# Minibinder design against 4-oxalocrotonate tautomerase

The target was 4-oxalocrotonate tautomerase from Paracoccaceae, possibly a single domain of the full protein. The starting design was a helical minibinder of 79 residues.

Target sequence: MPFIEICDFGGPLAARKAAARDGSEALVQAFGISPDIITCYFHDSTDGYAHAGKFGDSADKMRIFVRIHAFRRETGVQNQAAMLLTKAFEAAYQLPRENIAVYFVEREMADAYHGGISASDANSREDAHI

Starting binder sequence: GRITLSNEELLELAQERMQALAEAFFAEHPVSADMPDEEYDAIMAEYRAEIRALYEEIQEEYQAINPSFKLTDEIFFNQ

Predicted starting complex, target first:
Amino acid sequence: MPFIEICDFGGPLAARKAAARDGSEALVQAFGISPDIITCYFHDSTDGYAHAGKFGDSADKMRIFVRIHAFRRETGVQNQAAMLLTKAFEAAYQLPRENIAVYFVEREMADAYHGGISASDANSREDAHI
Amino acid sequence: GRITLSNEELLELAQERMQALAEAFFAEHPVSADMPDEEYDAIMAEYRAEIRALYEEIQEEYQAINPSFKLTDEIFFNQ
């Protein structure tokens, strides 16, 4: 963890590849973390978009909606991550930055499970010595 | 007395150093979406080695300042 969830409404594969690589690099740079813990998911719905009361292709503007699930960081770090992610997605999707919405979903280590084990429990086992 | 940094203060300093390494590394070794996978993997392998080494150095250094200090692998390296 972190996880990057992207709603791009069936975005082209080339844009998705760029978004995954450059979005992951944005978090690596902002958080100073290993790239090995970053996973990016794309939601496939080409008809699941509405903006300003208009549905699908009738909408005035396309919005890329991004949720970042991550453990807590300072607001300044989140600001840097959001700016780097916005730059990455602006380039990947060839859209103005105003069309990129990034929301951070702060996760507690006790609430994040991988392989059935919480990050809190995994961290405690790493601290223990036999 | 002396001024003793708290674990929270030491963690903030550690994160700043890890972020600075990442910024400097990718400024010198830029990556791109259309880079061949083999080249990308080689750059990322070097980065992983450098960030791991700094992580371990910081933990040793800051444990000398505060013996209860512990970096959290789950934040930086583990899923």
């Amino acid at each position: 963890m972190p996880f990057i969830e992207i709603c791009d409404f069936g975005g082209p594969l080339a844009a998705r590849k760029a978004a995954a690589r450059d979005g992951s690099e944005a978090l690596v740079q902002a958080f100073g973390i290993s790239p090995d813990i970053i996973t990016c998911y794309f939601h496939d719905s080409t008809d699941g978009y509405a903006h300003a009361g208009k549905f699908g292709d009738s909408a005035d503007k396309m919005r890329i909606f991004v949720r970042i699930h991550a453990f807590r960081r300072e607001t300044g770090v989140q600001n840097q991550a959001a700016m780097l992610l916005t730059k990455a997605f602006e380039a990947a999707y060839q859209l103005p930055r105003e069309n990129i919405a990034v929301y951070f979903v702060e996760r507690e280590m006790a609430d994040a499970y991988h392989g059935g084990i919480s990050a809190s429990d995994a961290n405690s086992r790493e601290d223990a010595h036999i | 007395g002396r001024i003793t940094l708290s674990n929270e203060e030491l963690l903030e300093l550690a994160q700043e150093r890890m972020q600075a390494l990442a910024e400097a590394f990718f400024a010198e070794h830029p990556v791109s979406a259309d880079m061949p996978d083999e080249e990308y993997d080689a750059i990322m392998a070097e980065y992983r080695a450098e960030i791991r080494a700094l992580y371990e150095e910081i933990q040793e250094e800051y444990q000398a300042i505060n013996p209860s200090f512990k970096l959290t692998d789950e934040i930086f390296f583990n899923q």

The site took in a largely helical stretch of the target from R21 to I37, together with its N-terminus, the region around F71 and residues toward its C-terminus. None of these binders was made or tested, and all structures and binding effects are predictions. Each variant was built on, and compared with, the baseline, meaning the best design up to that point.

## Helices 1 and 2 along the target's V28 to D36 stretch

The predicted effect of M18G, in binder helix 1, was stronger binding. The starting design, with methionine here, could not be placed reliably on the target. With glycine the binder took up a defined position, and G18 lay in light contact with target G32. Removing the side chain probably let the helix approach a surface that had no room for methionine. M18G became the baseline.

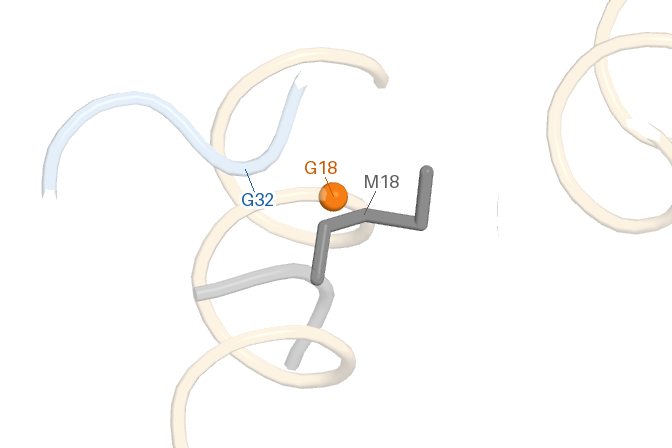
M18G near target G32, with the old side chain in gray, the new one in orange and target residues in blue. Throughout, dashed lines are the polar contacts of just the one model drawn; the text counts only contacts that most of the models share.

Applied together, Q15I, F26S, R48M and T72V were predicted to be highly detrimental to binding. In the baseline, binder Q15 lay against target R73 and F26 against target V28 and Q29, while helix 2's R48 met target P35 and formed a salt bridge with D36. Binder T72, in helix 3, rested on target A119. The variant had no dependable placement and was dropped. Losing the aromatic ring or the positive charge could each have mattered, but their effects were not separated.

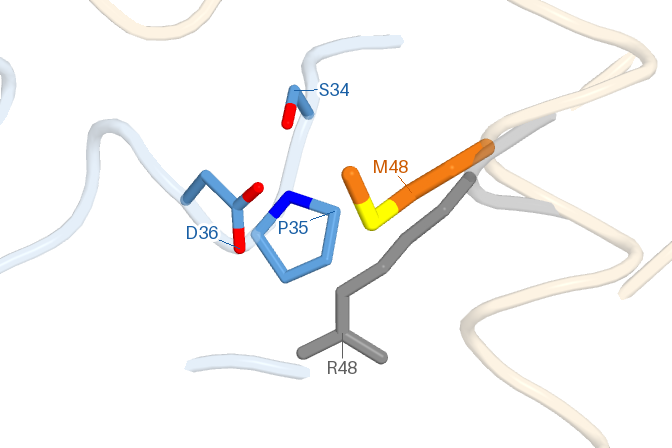
R48M with target S34, P35 and D36.

The interface after I51L, in helix 2, was predicted to be less stable. Leucine met the same target residues as isoleucine, G32, I33 and S34, and elsewhere binder A22 gained contact with target Q29 and binder M44 with target P35. These contacts did not explain the decline, and the baseline kept I51.

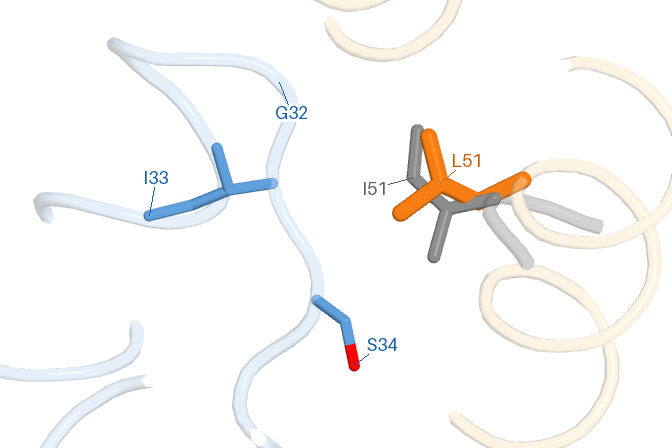
I51L beside target G32, I33 and S34.

The next variant carried I51V, and its predicted affinity decreased relative to the baseline. Isoleucine had lain along target G32, I33 and S34, whereas with valine the binder's position became uncertain. Valine is one carbon shorter and may have reached this surface less well. It was not kept.

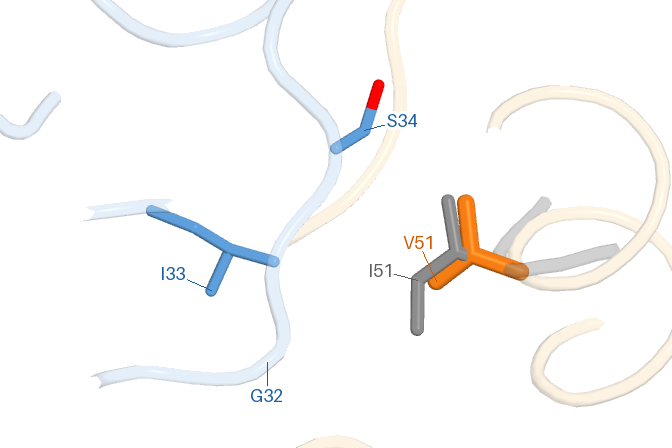
I51V beside target G32, I33 and S34.

## Helix 3 and the surface around target I37 and F71

F77H was introduced in helix 3, and the computed outcome was essentially no change in binding. Phenylalanine had only grazed target I37, and the more polar histidine settled against target D36. The exchange suggested that this position was peripheral to the interface. F77 stayed in the baseline.

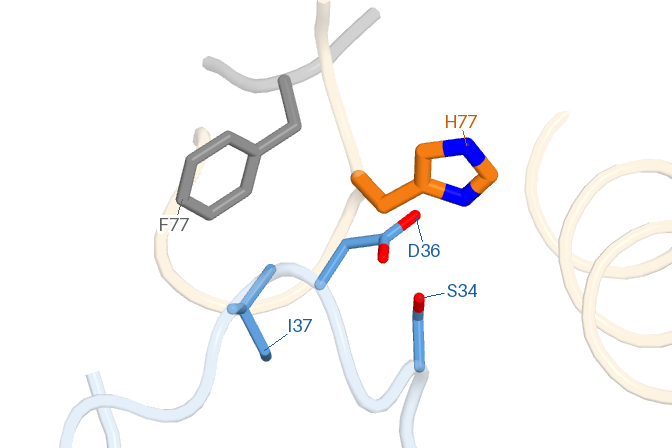
F77H with target S34, D36 and I37.

Once Q15W, R48Y, Y55T and F77M were introduced, the design was predicted to be a much weaker binder. The substitutions put a bulky ring where binder Q15 had met target R73 and removed the charge that paired binder R48 with target D36. They also replaced Y55, a helix 2 residue hydrogen-bonded to the backbone of target G32, and F77, which lightly touched target I37. No reliable complex emerged, so the damage could not be traced to one position, and the set was discarded.

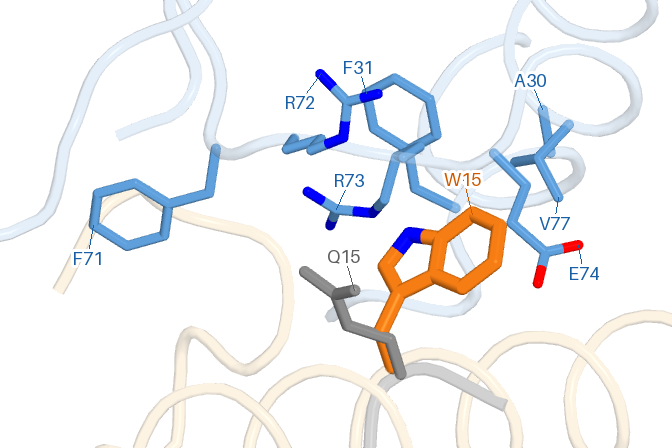
Q15W, with the variant laid onto the earlier design's pose, among target A30, F31, F71, R72, R73, E74 and V77.

The expected effect of D73E, in helix 3, was far weaker binding. The aspartate had made only faint contact with target M1 and I37, yet with glutamate the binder lost its defined position. The charge was unchanged, so the extra length may have been hard to accommodate, although such light contacts did not account for so large an effect. D73 was retained.

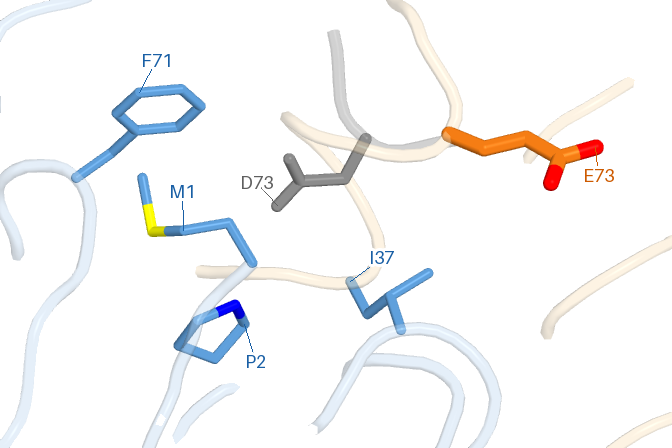
D73E, with the variant laid onto the earlier design's pose, near target M1, P2, I37 and F71.

## The face against the target helix bearing R21 to Q29

In helix 1, A22I was predicted to be strongly detrimental. Alanine had just brushed target V28, Q29 and G32, and the isoleucine variant could not be placed with confidence. Position 22 lay one helical turn from binder G18, and a branched side chain probably crowded the same close approach. Alanine was kept.

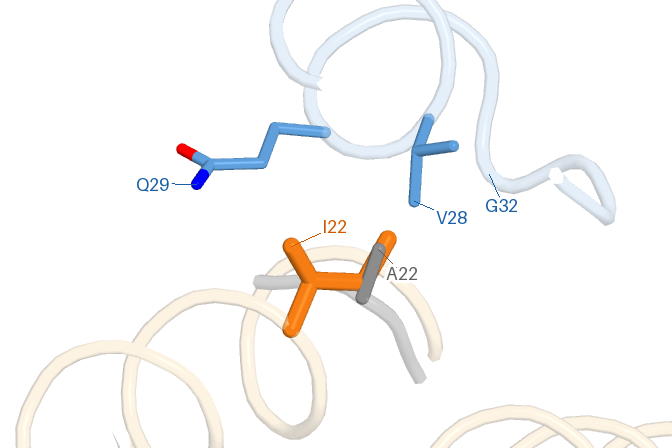
A22I facing target V28, Q29 and G32.

After M44R, in helix 2, the modelled interface was much less stable. Methionine had sat lightly against target V28 and P35, and with arginine no trustworthy arrangement was found. Both target residues are nonpolar, so a charged group may have been poorly tolerated between them. The baseline was unchanged.

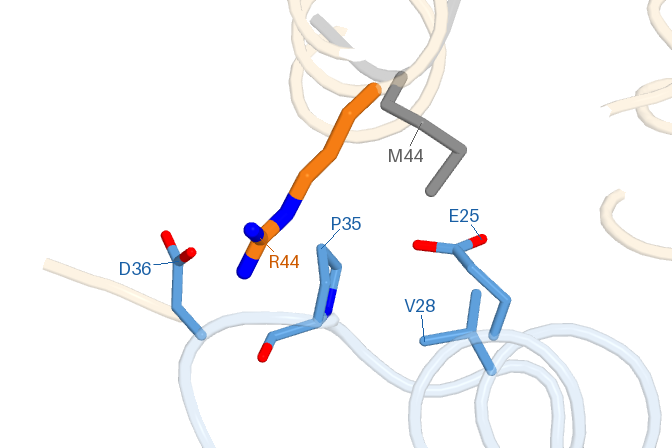
M44R among target E25, V28, P35 and D36.

A variant combining E16Y, A22I, F69M and F77W had a predicted affinity far below the baseline's. Binder E16, in helix 1, had been close to the like charge of target E74, and the loop residue F69 had made no consistent contact. Binder A22 and F77 had touched the target only lightly. Any relief of charge repulsion did not save the complex, which again lacked a defined arrangement. A22I had done as much on its own, so the result said little about the other substitutions, and none was kept.

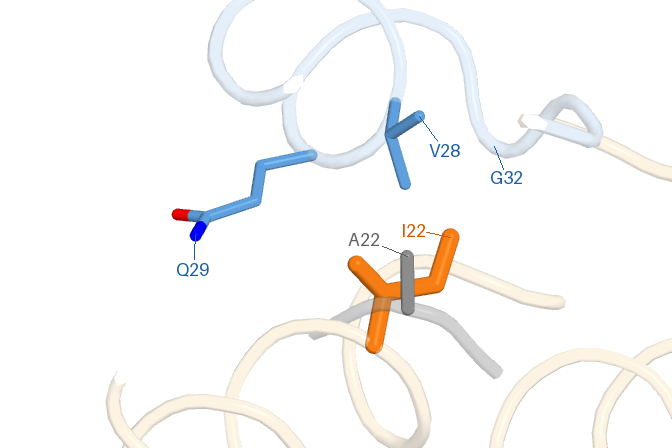
A22I, from the combined variant, with target V28, Q29 and G32.

The binder was next changed by Y40R, in helix 2, and the predicted outcome was an improvement. Tyrosine had rested against target R21. Arginine kept that contact and added salt bridges to target D22 and E25, which apparently outweighed having its charge near that of R21. Further along the helix, binder R48 shifted its packing from target P35 to D36. Y40R was carried into the baseline.

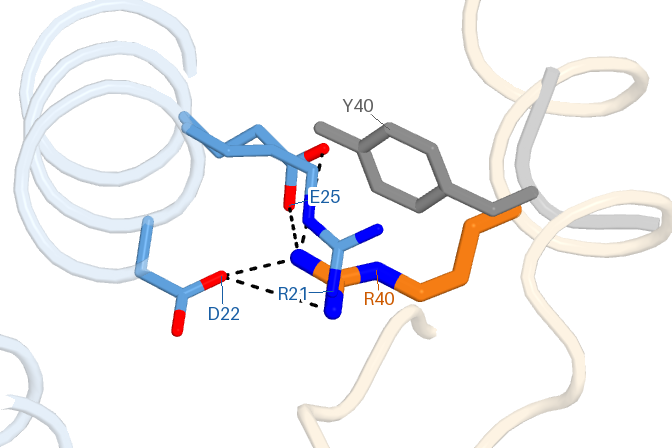
Y40R with target R21, D22 and E25.

## Contacts from target I33 to the M109 and A119 region

With F76Y in helix 3, the design was expected to be neither an appreciably tighter nor a weaker binder. Phenylalanine had skimmed target M1, and tyrosine instead skimmed target S34, I37 and F71. Binder A22 gained contact with target Q29, while binder E8 came near the like charge of target E108. The added hydroxyl found no evident hydrogen-bond partner, and F76 was retained.

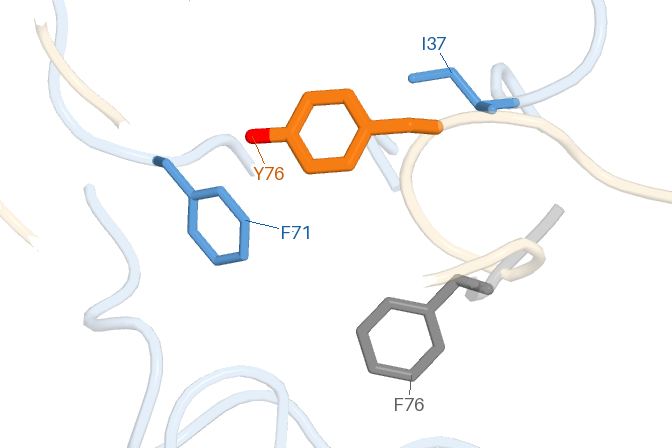
F76Y near target I37 and F71, with the old binder laid onto the new pose.

The predicted effect of I51L, now tried on the baseline containing R40, was to leave binding about the same. Isoleucine here met only target S34, while leucine also reached I33. Binder A22 gained contact with target Q29, R48 regained target P35, and M44 moved from target E25 to V28, but binder E8 lost contact with target M109. The gains and losses may have cancelled, and the substitution was not adopted. Its earlier decline suggested that leucine's effect depended on the surrounding design.

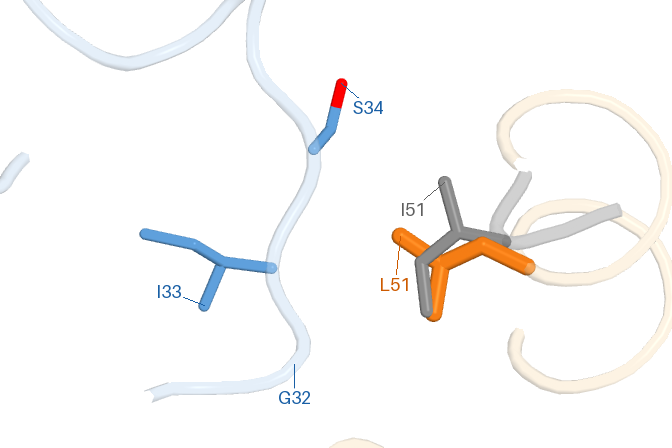
I51L on the R40 baseline, beside target G32, I33 and S34.

Applied as a set, E23Q, I51L, F69Y and E74Y were predicted to be beneficial for binding. Neither binder F69, in the loop, nor binder E74, in helix 3, had held a steady contact. Both new tyrosines lay against target A122, and Y74 also hydrogen-bonded to the backbone of target A119, a surface suited to a flat ring with a polar tip. L51 again met target I33 and S34, while position 23 in helix 1 stayed clear of the target. Elsewhere, binder Y47 gained a hydrogen bond to the backbone of target G32, and binder A22 and M44 met target Q29 and V28, respectively.

Since I51L alone had been neutral, the tyrosines were a plausible source of the gain, but neither was tested separately. The whole set entered the baseline.

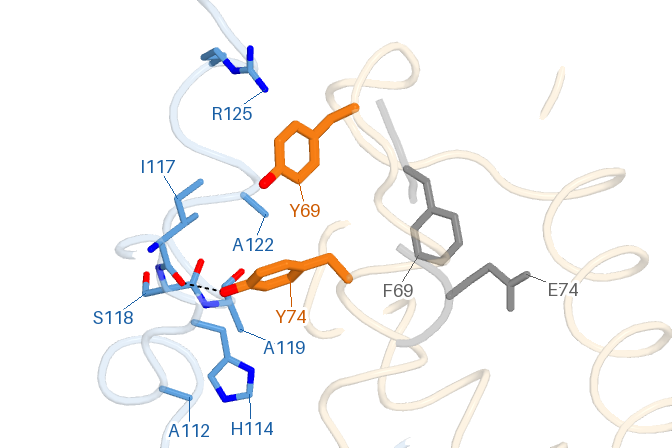
E74Y and F69Y near target I117, S118, A119, A122 and R125, with the old binder laid onto the new pose.

The modelled interface after Q19V, F26E, Y74W and F77V was far less stable. In helix 1, V19 kept glutamine's contacts with target F31 and V77, but E26 held only target Q29, losing the contact that phenylalanine had made with V28. Binder A22 also lost target Q29. W74 kept tyrosine's contacts and added target M109 and N123, binder V77 reached target I37 where F77 had made no steady contact, and binder N7 met target M109. The added contacts did not translate into better predicted binding. Putting a charge in place of the ring beside target V28 may have been costly, though this was not isolated, and the set was dropped.

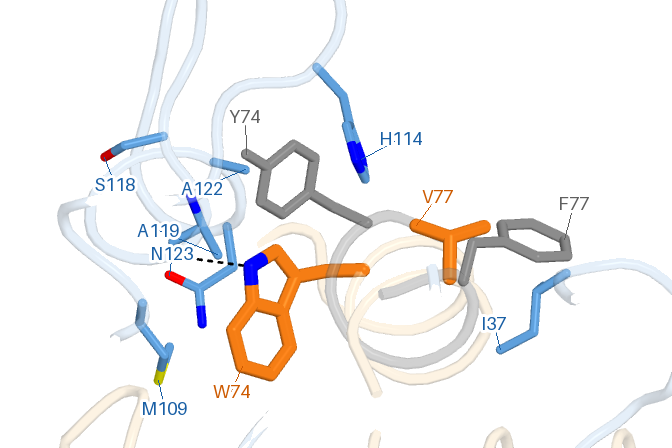
Y74W and F77V with target I37, M109, A119, A122 and N123.

For the variant carrying N7D, L11K, Q15N and R48Y, computed affinity fell far below the baseline's. In helix 1, binder N7 had hydrogen-bonded to target N123 and the backbone of A119, L11 had nestled against target F71 and M109, and Q15 had hydrogen-bonded to the backbone of target R72 while lying along R73. Binder R48 had met target P35 and paired with D36. The variant could not be positioned reliably and was not kept. Removing a hydrogen-bond donor, charging a hydrophobic contact, shortening an amide side chain and deleting a salt bridge were all possible causes.

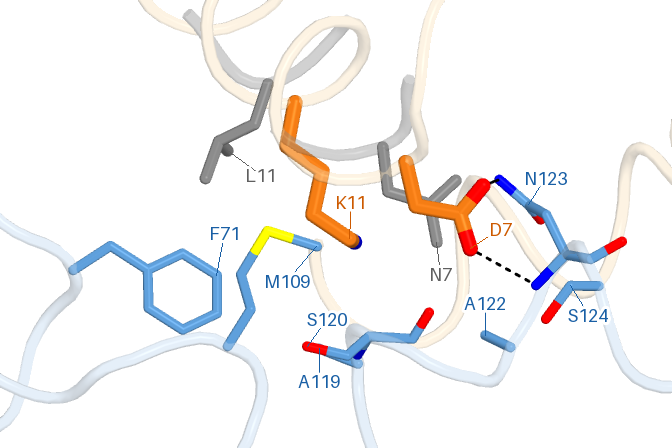
N7D and L11K with target F71, M109, A119, A122 and N123.

## What this target wants from a binder

The best design carried M18G, E23Q, Y40R, I51L, F69Y and E74Y. It had a confidently modelled interface and was predicted to bind far better than the starting design.

Final binder sequence: GRITLSNEELLELAQERGQALAQAFFAEHPVSADMPDEERDAIMAEYRAELRALYEEIQEEYQAINPSYKLTDYIFFNQ

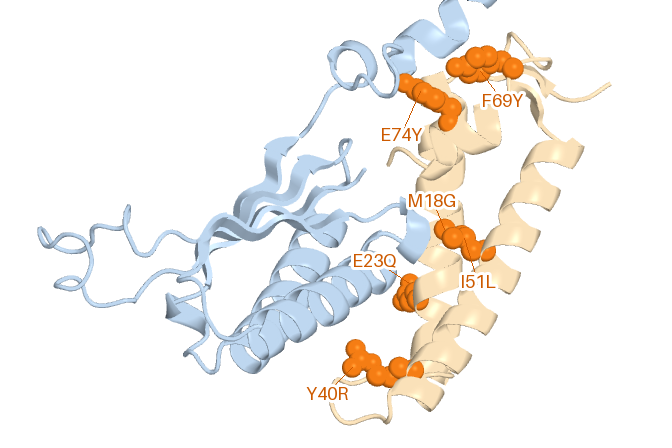
The whole final complex, with the target in pale blue, the binder in pale orange and side chains that differ from the start as orange spheres.

The predictions favored small residues where helix 1 passed target V28, Q29 and G32, namely glycine at binder position 18 and alanine at 22. They also favored arginine at 40, facing target D22 and E25, while binder D37 and D41 paired with target R21 and binder R48 with target D36.

Nonpolar contact in the favored design came from binder L11 against target F71 and M109, F26 and M44 against target V28, and Y47 and L51 around target I33. Hydrogen bonds to the target backbone came from binder N7, Q15, Y47, Y74 and Q79, and the tyrosines at 69 and 74 covered target A122. Support for most of these rested on modelled contacts or grouped substitutions.

The predictions argued against bulk at binder positions 18 and 22, arginine at 44, valine at 51 and lengthening D73 to glutamate. Every variant that replaced binder Q15, F26 or R48 also fared much worse, though always alongside other substitutions. Binder positions 76 and 77 tolerated a similar ring without a predicted gain.